Biochemist: The target is a cupin type-1 domain-containing protein from Nitrososphaerota.

Target sequence: MDFLDNLKKTNILSSPVKKVKKNYFTGPIKIQEISTITRPNEHDMYHVKFLKSSRTKLHYHSGAQLLIVTKGTGSLILYKKKDHTASKFQIKITKTINLKNGDVSYIPAKTLHTHGAVKNEKIFSHIAINFYPNKNNAVKTVWFESDLKSNLFHKIS

Starting minibinder sequence: DDEENTTPTPAERRRIREVLREMAPVQARIRRQRARGNQPDQDDLDELDDLWDDLDILHAPRYPSV

Backbone model:
């Protein structure tokens, strides 16, 4: 089969919607798969909509990530671990980056962060481009949530 | 259905063992400094955090990154 005959396109506004695992987010979101149609070798790509001021929970990726804002207002918050045991830790904010339509932000691999809509924002959307950490390994993401009382974070299983 | 494959592959199991081997001397240096009443070397603390992240990645399920 000729590789050029298999080149495909999709539209970020109409690409297929995937099932969302709710425990990674603070509220409703919509994820549209793009790279499952365009089939690149080097990244995964999604169009993500955060509804009702929703945000991601705390996480990092095994590869680098680009966020390209397509609508609304959001923020990207970077963190570092502090005071921790082997499986639980506290965090501190190291940077807050406001995001508006057209902004592009680069997140290095293994960078602890949250992102999503600002308060009262009805819809915040962006493209996510998640680069593979190497040619043979897909991107993995490690997710965390806190105890409400202790403010210690632990992995979401 | 919330089925995720979280069992490490044989290659991942080998990498886990390698990371644990690398962690042991770093942990020993940190424990030694604390037993002496000293602050551990920041480079050792940073290396331990990075090795811990590698373990977490190796055990992470395959779920879309957002």
């Amino acid at each position: 089969m000729d590789f050029l005959d298999n080149l495909k396109k999709t539209n970020i506004l109409s690409s297929p919607v995937k099932k969302v695992k709710k425990n990674y987010f603070t509220g409703p979101i919509k994820i549209q798969e793009i790279s499952t149609i365009t089939r690149p070798n080097e990244h995964d790509m999604y169009h993500v909509k955060f509804l009702k001021s929703s945000r991601t929970k705390l996480h990092y990726h095994s590869g680098a990530q680009l966020l390209i804002v397509t609508k609304g207002t959001g923020s990207l918050i970077l963190y570092k671990k502090k005071d921790h045991t082997a499986s639980k830790f506290q965090i501190k904010i190291t940077k807050t980056i406001n995001l508006k339509n057209g902004d592009v932000s680069y997140i290095p691999a293994k960078t602890l962060h949250t992102h999503g809509a600002v308060k009262n924002e009805k819809i915040f959307s962006h493209i996510a481009i998640n680069f593979y950490p190497n040619k043979n390994n897909a991107v993995k993401t490690v997710w965390f949530e806190s105890d409400l009382k202790s403010n210690l974070f632990h992995k979401i299983s | 259905d919330d089925e995720e494959n979280t069992t490490p592959t044989p290659a991942e199991r080998r990498r886990i063992r390698e990371v644990l081997r690398e962690m042991a001397p770093v942990q020993a240096r940190i424990r030694r400094q604390r037993a002496r009443g000293n602050q551990p070397d920041q480079d050792d603390l940073d290396e331990l955090d990075d090795l811990w992240d590698d373990l977490d990645i190796l055990h992470a399920p395959r779920y879309p990154s957002v």

Structural biologist: Every structure and outcome here is a computational prediction, and none comes from an assay.

Biochemist: What does D1N+D54S do to the binder?

Structural biologist: It is predicted to be neutral, so the starting design remains the parent sequence. Position 1 hardly reaches the target with either residue. Serine at 54, in the binder's third helix, gives up a salt bridge to target K110, while binder D49 gains one to target K81. The bridge from 54 seems dispensable.

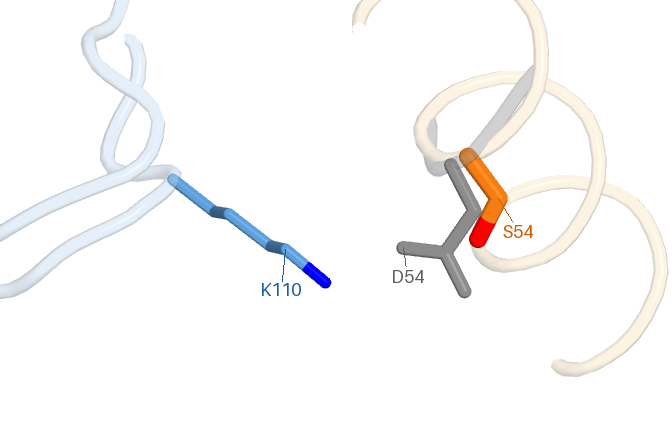
D54S beside target K110, with the old side chain in gray, the new one in orange and target residues in blue. These views use one predicted model apiece and draw its polar contacts as dashes; a bond that most other predictions lack is treated as absent in the text.

Biochemist: How about E4K+E12R?

Structural biologist: That design is disfavored by the calculation. The glutamates, in the first and second helices, form salt bridges with target K21 and K140, respectively. With both charges reversed, the binder cannot be placed reliably. Repulsion from those lysines is plausible, though either mutation could be responsible.

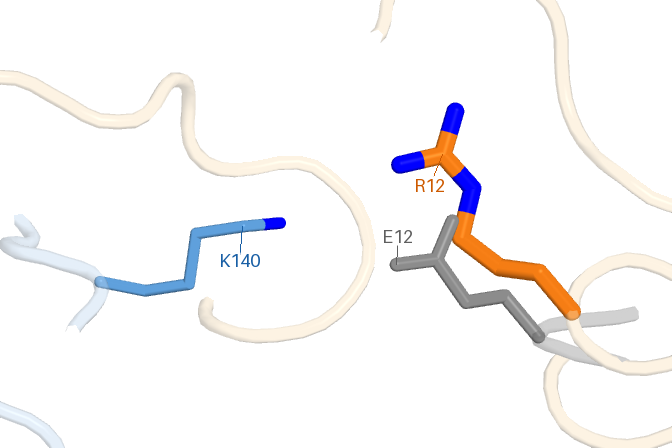
E12R with target K140.

Biochemist: And R62Y+V66Y, in the C-terminal tail?

Structural biologist: It comes out level with the parent sequence and is not kept. Y62 preserves the arginine's contact with target K140, touches A138 and hydrogen-bonds to N137. Y66 lies against target F25, I31 and V48, as valine does, and also reaches Y46, A128 and H115, hydrogen-bonding to the histidine. Hydrogen bonds from binder Y63 and S65 disappear, perhaps offsetting these gains.

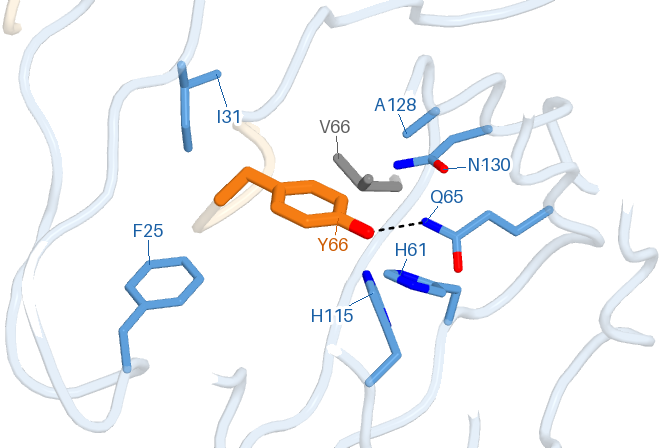
V66Y, with the old binder laid onto the new pose, among target F25, I31, H115 and A128.

Biochemist: What happens with D49M+A60N?

Structural biologist: The pair is predicted to be deleterious. In the parent sequence, D49 in the third helix hydrogen-bonds to target H84, and A60 in the tail nestles against target K140, bonding to it through the backbone. The variant has no trustworthy binding mode, so I cannot tell which mutation does the harm.

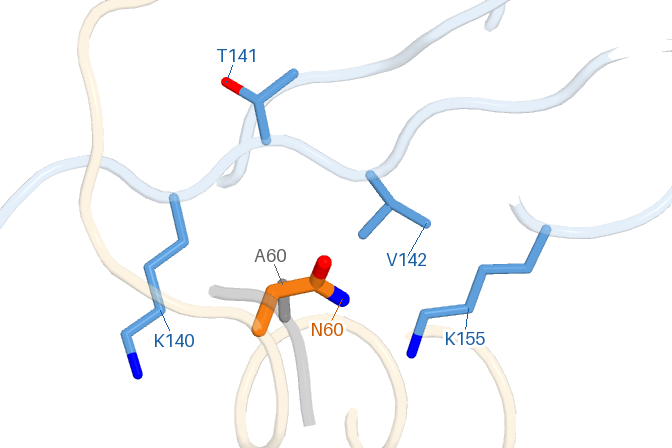
A60N near target K140, T141, V142 and K155.

Biochemist: What about D53T+P64N?

Structural biologist: This comes out ahead in the prediction and becomes the parent sequence. T53, in the third helix, loses the aspartate's salt bridge to target K81 but rests against target Y60 and K110. In the tail, proline touches target K18 and Y46, whereas N64 lies against Y24 and T141. Its side chain hydrogen-bonds to the T141 backbone, and its own backbone bonds to target W143.

The pose shifts, and binder S65 and V66 gain backbone hydrogen bonds to target K18 and N130. Replacing proline frees the backbone and supplies an NH group, which may help the tail settle, but the two mutations share the credit.

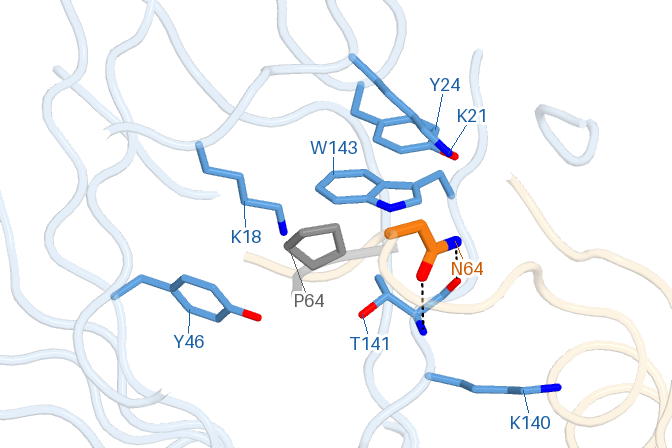
P64N among target K18, Y24, Y46, T141 and W143.

Biochemist: What if that position changes again, with N64R?

Structural biologist: The calculation disfavors it. Arginine makes a salt bridge with target D44 but abandons Y24, T141 and W143, and the new backbone bonds from binder S65 and V66 vanish too. I infer that the short amide organizes the tail in a way that one salt bridge cannot replace.

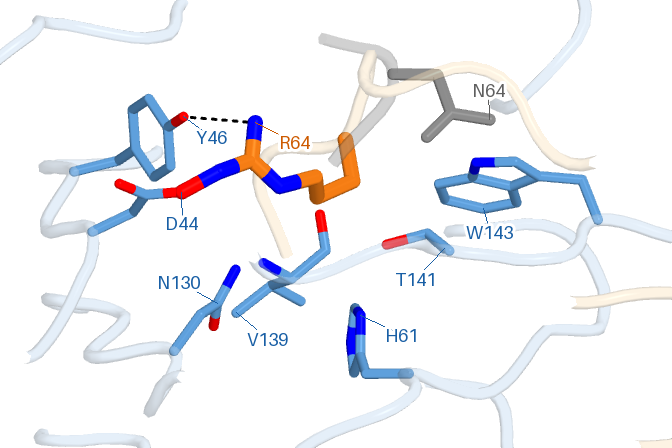
N64R with target D44, T141 and W143.

Biochemist: How does T53N+D56W fare?

Structural biologist: It is predicted to be tolerated, without a gain, so the parent sequence stands. N53 stays against target Y60 and hydrogen-bonds to K81. A turn along the helix, W56 trades the salt bridge with target K155 for broad contact with S87, F89 and F144, while still touching V142 and K155. Burying an aromatic ring looks attractive, and the contacts don't explain why the pair brings no benefit.

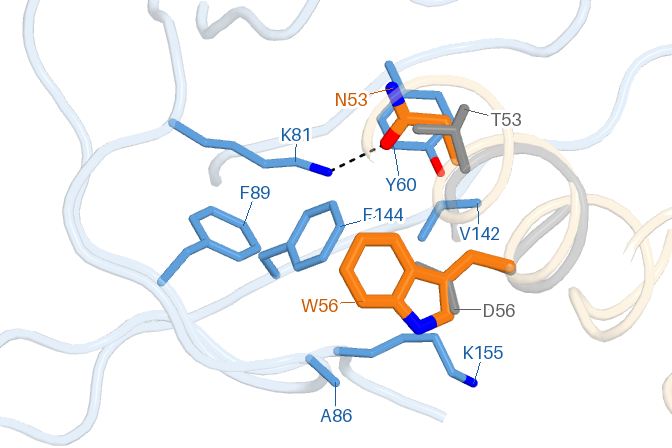
D56W and T53N with target Y60, K81, F89, V142, F144 and K155.

Biochemist: And A60S+N64D?

Structural biologist: That design comes out behind. S60 keeps the alanine's contacts with target K140. D64 gains a salt bridge to target K21 and a hydrogen bond to Y24, but loses the bond to W143, and binder V66 loses its bond to target N130. Aspartate's side chain cannot donate a hydrogen bond to a backbone carbonyl as asparagine's can. That makes N64D the likelier cause, though it isn't isolated.

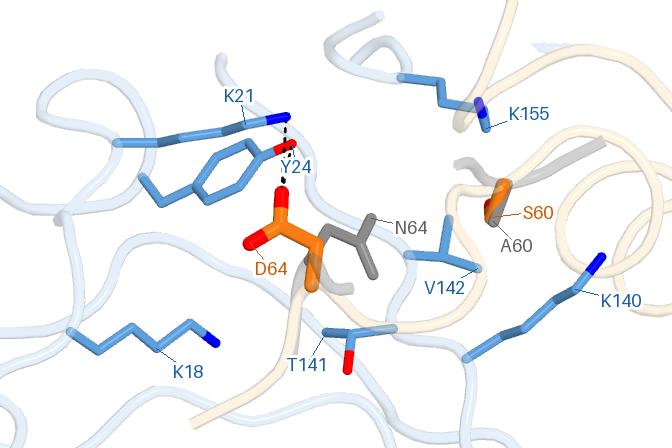
N64D and A60S with target K21, Y24, K140 and T141.

Biochemist: What does I30F do?

Structural biologist: The prediction is neutral, and it is not carried forward. Neither side chain at this second-helix position makes lasting contact with the target, so the ring apparently has nothing to engage.

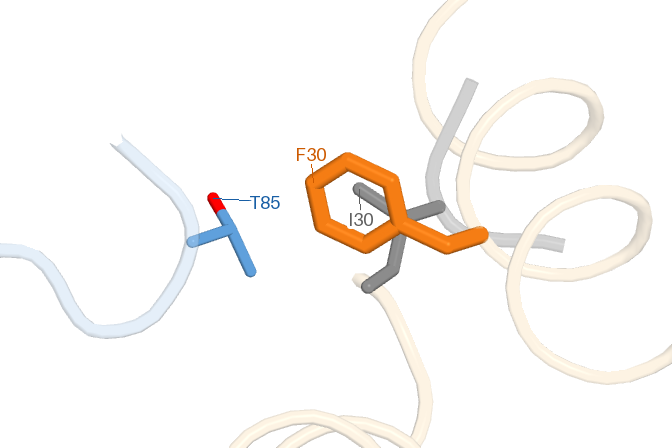
I30F with target T85.

Biochemist: What about D56G?

Structural biologist: It is favored by the calculation and joins the parent sequence. Aspartate lies against target V142 and forms a salt bridge with K155, while glycine only grazes those residues and Y60. The contacts alone don't explain the gain, and glycine usually destabilizes a helix. Perhaps a charge is costly to bury beside this partly hydrophobic surface. Crowding is a less convincing explanation, since tryptophan is tolerated here alongside T53N.

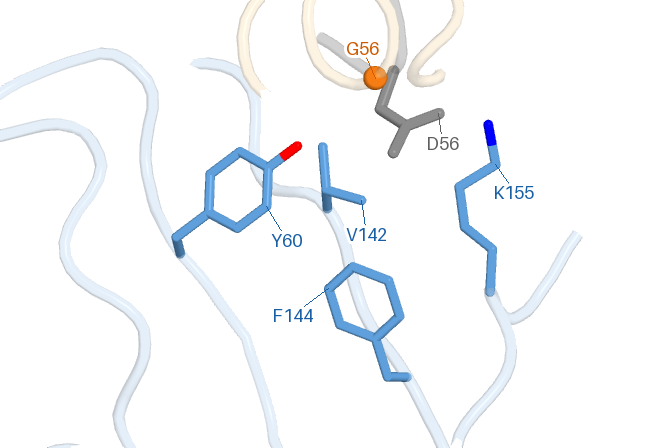
D56G with target Y60, V142, F144 and K155.

Biochemist: How about L45T?

Structural biologist: It is predicted to be tolerated but no better, so leucine stays. L45, in the third helix, leans on target H84, which the shorter threonine only brushes. That contact seems to contribute little.

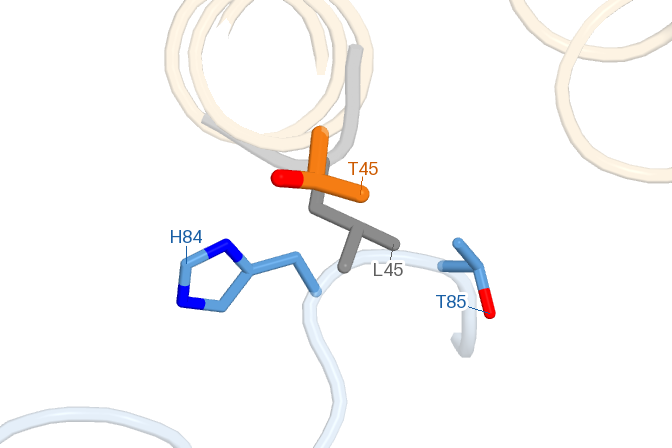
L45T near target H84 and T85.

Biochemist: And D54R+I57S?

Structural biologist: The pair is predicted to be severely damaging, and no reliable pose emerges. I57 sits in the third helix against target Y60, S62, K110 and K140, and serine would remove most of that nonpolar bulk. R54 would put a positive charge where aspartate pairs with K110. Losing that bridge is tolerated in the D54S design, so I suspect the lost isoleucine, charge repulsion, or both.

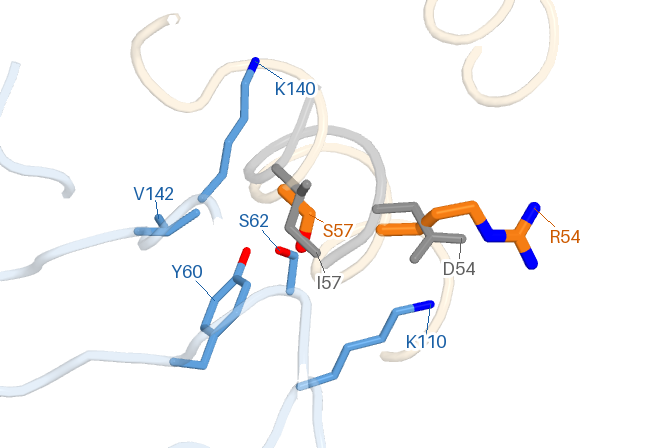
I57S and D54R, with the variant laid onto the earlier design's pose, near target Y60, S62, K110 and K140.

Biochemist: What happens with D49Y?

Structural biologist: It is predicted to be advantageous and enters the parent sequence. Aspartate touches target H84 and forms a salt bridge with K81. Tyrosine instead lies against target K110 and L112 and hydrogen-bonds to the backbone of both. Binder W52 also gains contact with target Y60 and K81, and binder D50 pairs with K110. The ring and hydroxyl together probably seat this part of the helix better.

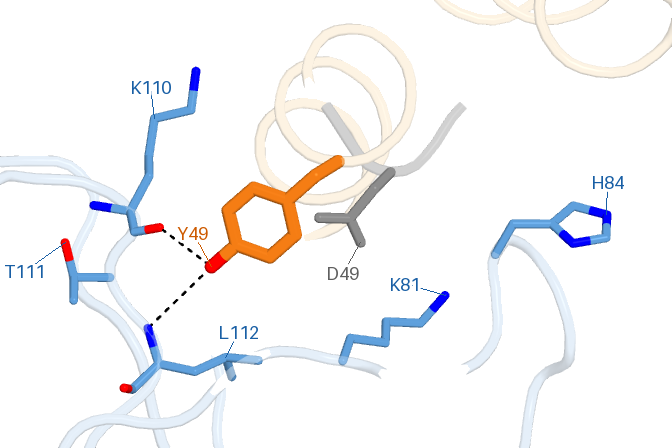
D49Y with target K81, H84, K110 and L112.

Biochemist: What about W52T+L58A?

Structural biologist: This design falls behind in the prediction. W52, in the third helix, nestles among target Y60, K81, F89, L112 and F144, a largely hydrophobic patch that threonine is too small to cover. Binder Y49 also loses its bond to the target K110 backbone. L58 only skims target K140, and alanine there gains a backbone bond to it, so losing tryptophan is the likelier cause.

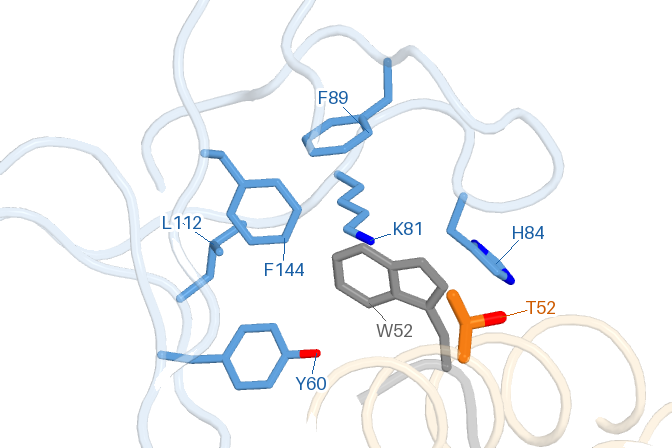
W52T among target Y60, K81, F89, L112 and F144.

Biochemist: And T53H?

Structural biologist: It is predicted to be deleterious. Histidine keeps threonine's contacts with target Y60 and K110 and adds a hydrogen bond to the K110 backbone. However, binder Y49 loses its own bond to that backbone and moves toward target K80 and K81. The larger ring may be displacing the tyrosine, so a new bond comes at a neighbor's expense.

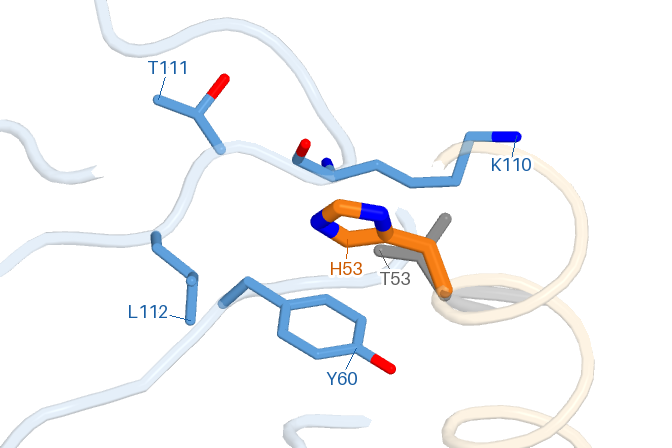
T53H with target Y60, K110, T111 and L112.

Biochemist: What does N38G do?

Structural biologist: It is neutral in the calculation, and the parent sequence is unchanged. Position 38 lies in a binder loop, where neither residue engages the target.

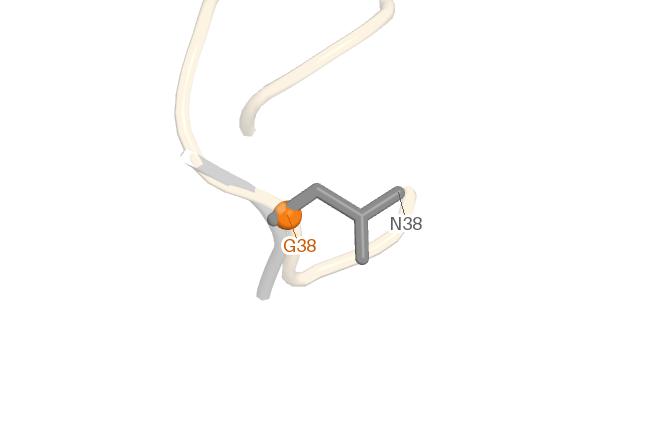
N38G, with no target residue close enough to be drawn.

Biochemist: And the combination N38G+L58A?

Structural biologist: That also comes out level and is not kept. G38 stays clear of the target, and position 58, in the third helix, only brushes target K140 with either side chain. Since N38G alone is neutral, L58A appears harmless, which strengthens the case that W52T causes the earlier loss.

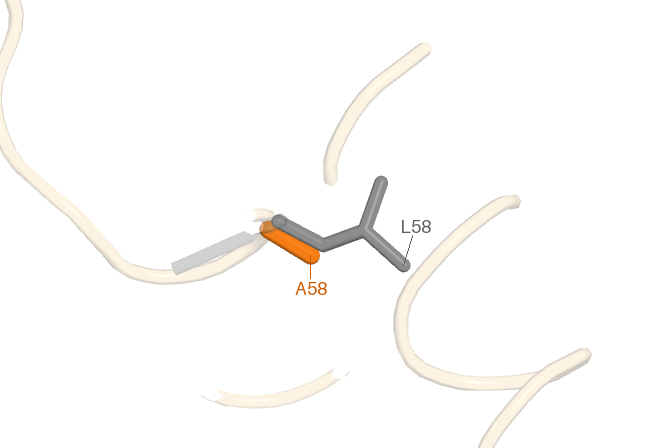
L58A, with no target residue close enough to be drawn.

Biochemist: How does Y49M+Y63V fare?

Structural biologist: The calculation strongly disfavors it. M49 touches target K81 but has no hydroxyl, and the contacts with K110 and L112 are gone. Y63 has no persistent target contact, and valine there only grazes target V139, yet neighboring binder N64 loses its hold on target Y24 and W143. Both the helix and the tail are disturbed, so either mutation may contribute.

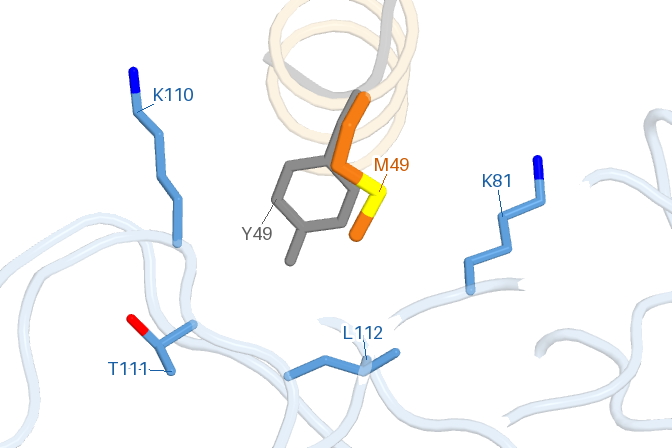
Y49M with target K81, K110, T111 and L112.

Biochemist: Which design is best overall?

Structural biologist: The one carrying D49Y+D53T+D56G+P64N. It comes out far ahead of the starting design in the prediction, with a confidently modelled interface.

Final sequence: DDEENTTPTPAERRRIREVLREMAPVQARIRRQRARGNQPDQDDLDELYDLWTDLGILHAPRYNSV

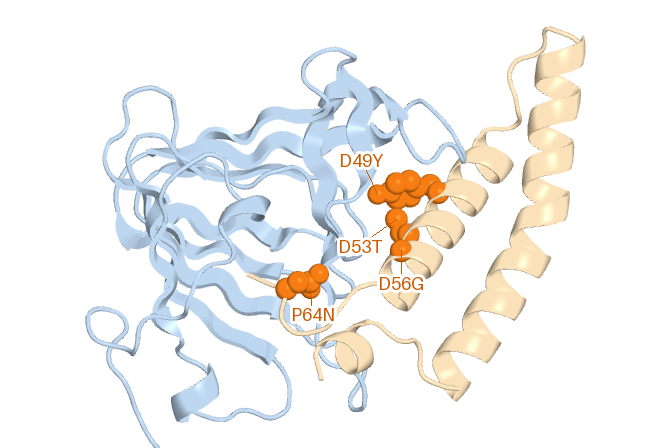
The whole final complex, with the target in pale blue, the binder in pale orange and side chains that differ from the start as orange spheres.

Biochemist: So what does this target want from a binder?

Structural biologist: The predictions favor an interface carried by the third helix and the tail. On the helix, they favor tyrosine at 49, reaching the backbone of target K110 and L112, and a large aromatic at 52, against target Y60, F89 and F144. Position 53 suits a compact residue such as threonine, and 56 does better with glycine than aspartate. Hydrophobic I57 seems worth keeping, though it is never changed alone.

In the tail, they favor asparagine at 64, bonding to target T141 and W143, with backbone bonds from binder A60, S65 and V66. Position 66 meets target F25, I31 and V48, where valine fits and tyrosine appears tolerated. Acidic binder residues at 12, 50 and 54 complement target K140 and K110.

The predictions argue against reversing charges that face the target's lysines, shrinking 52 or 57, and placing histidine at 53 or a charged residue at 64, although several of those warnings rest on paired mutations. The changes at 30, 38, 45 and 58 make little difference. Extra salt bridges are no guarantee of better predicted binding, and the favored side chains seem to be those that fit while preserving their neighbors' hydrogen bonds to the target.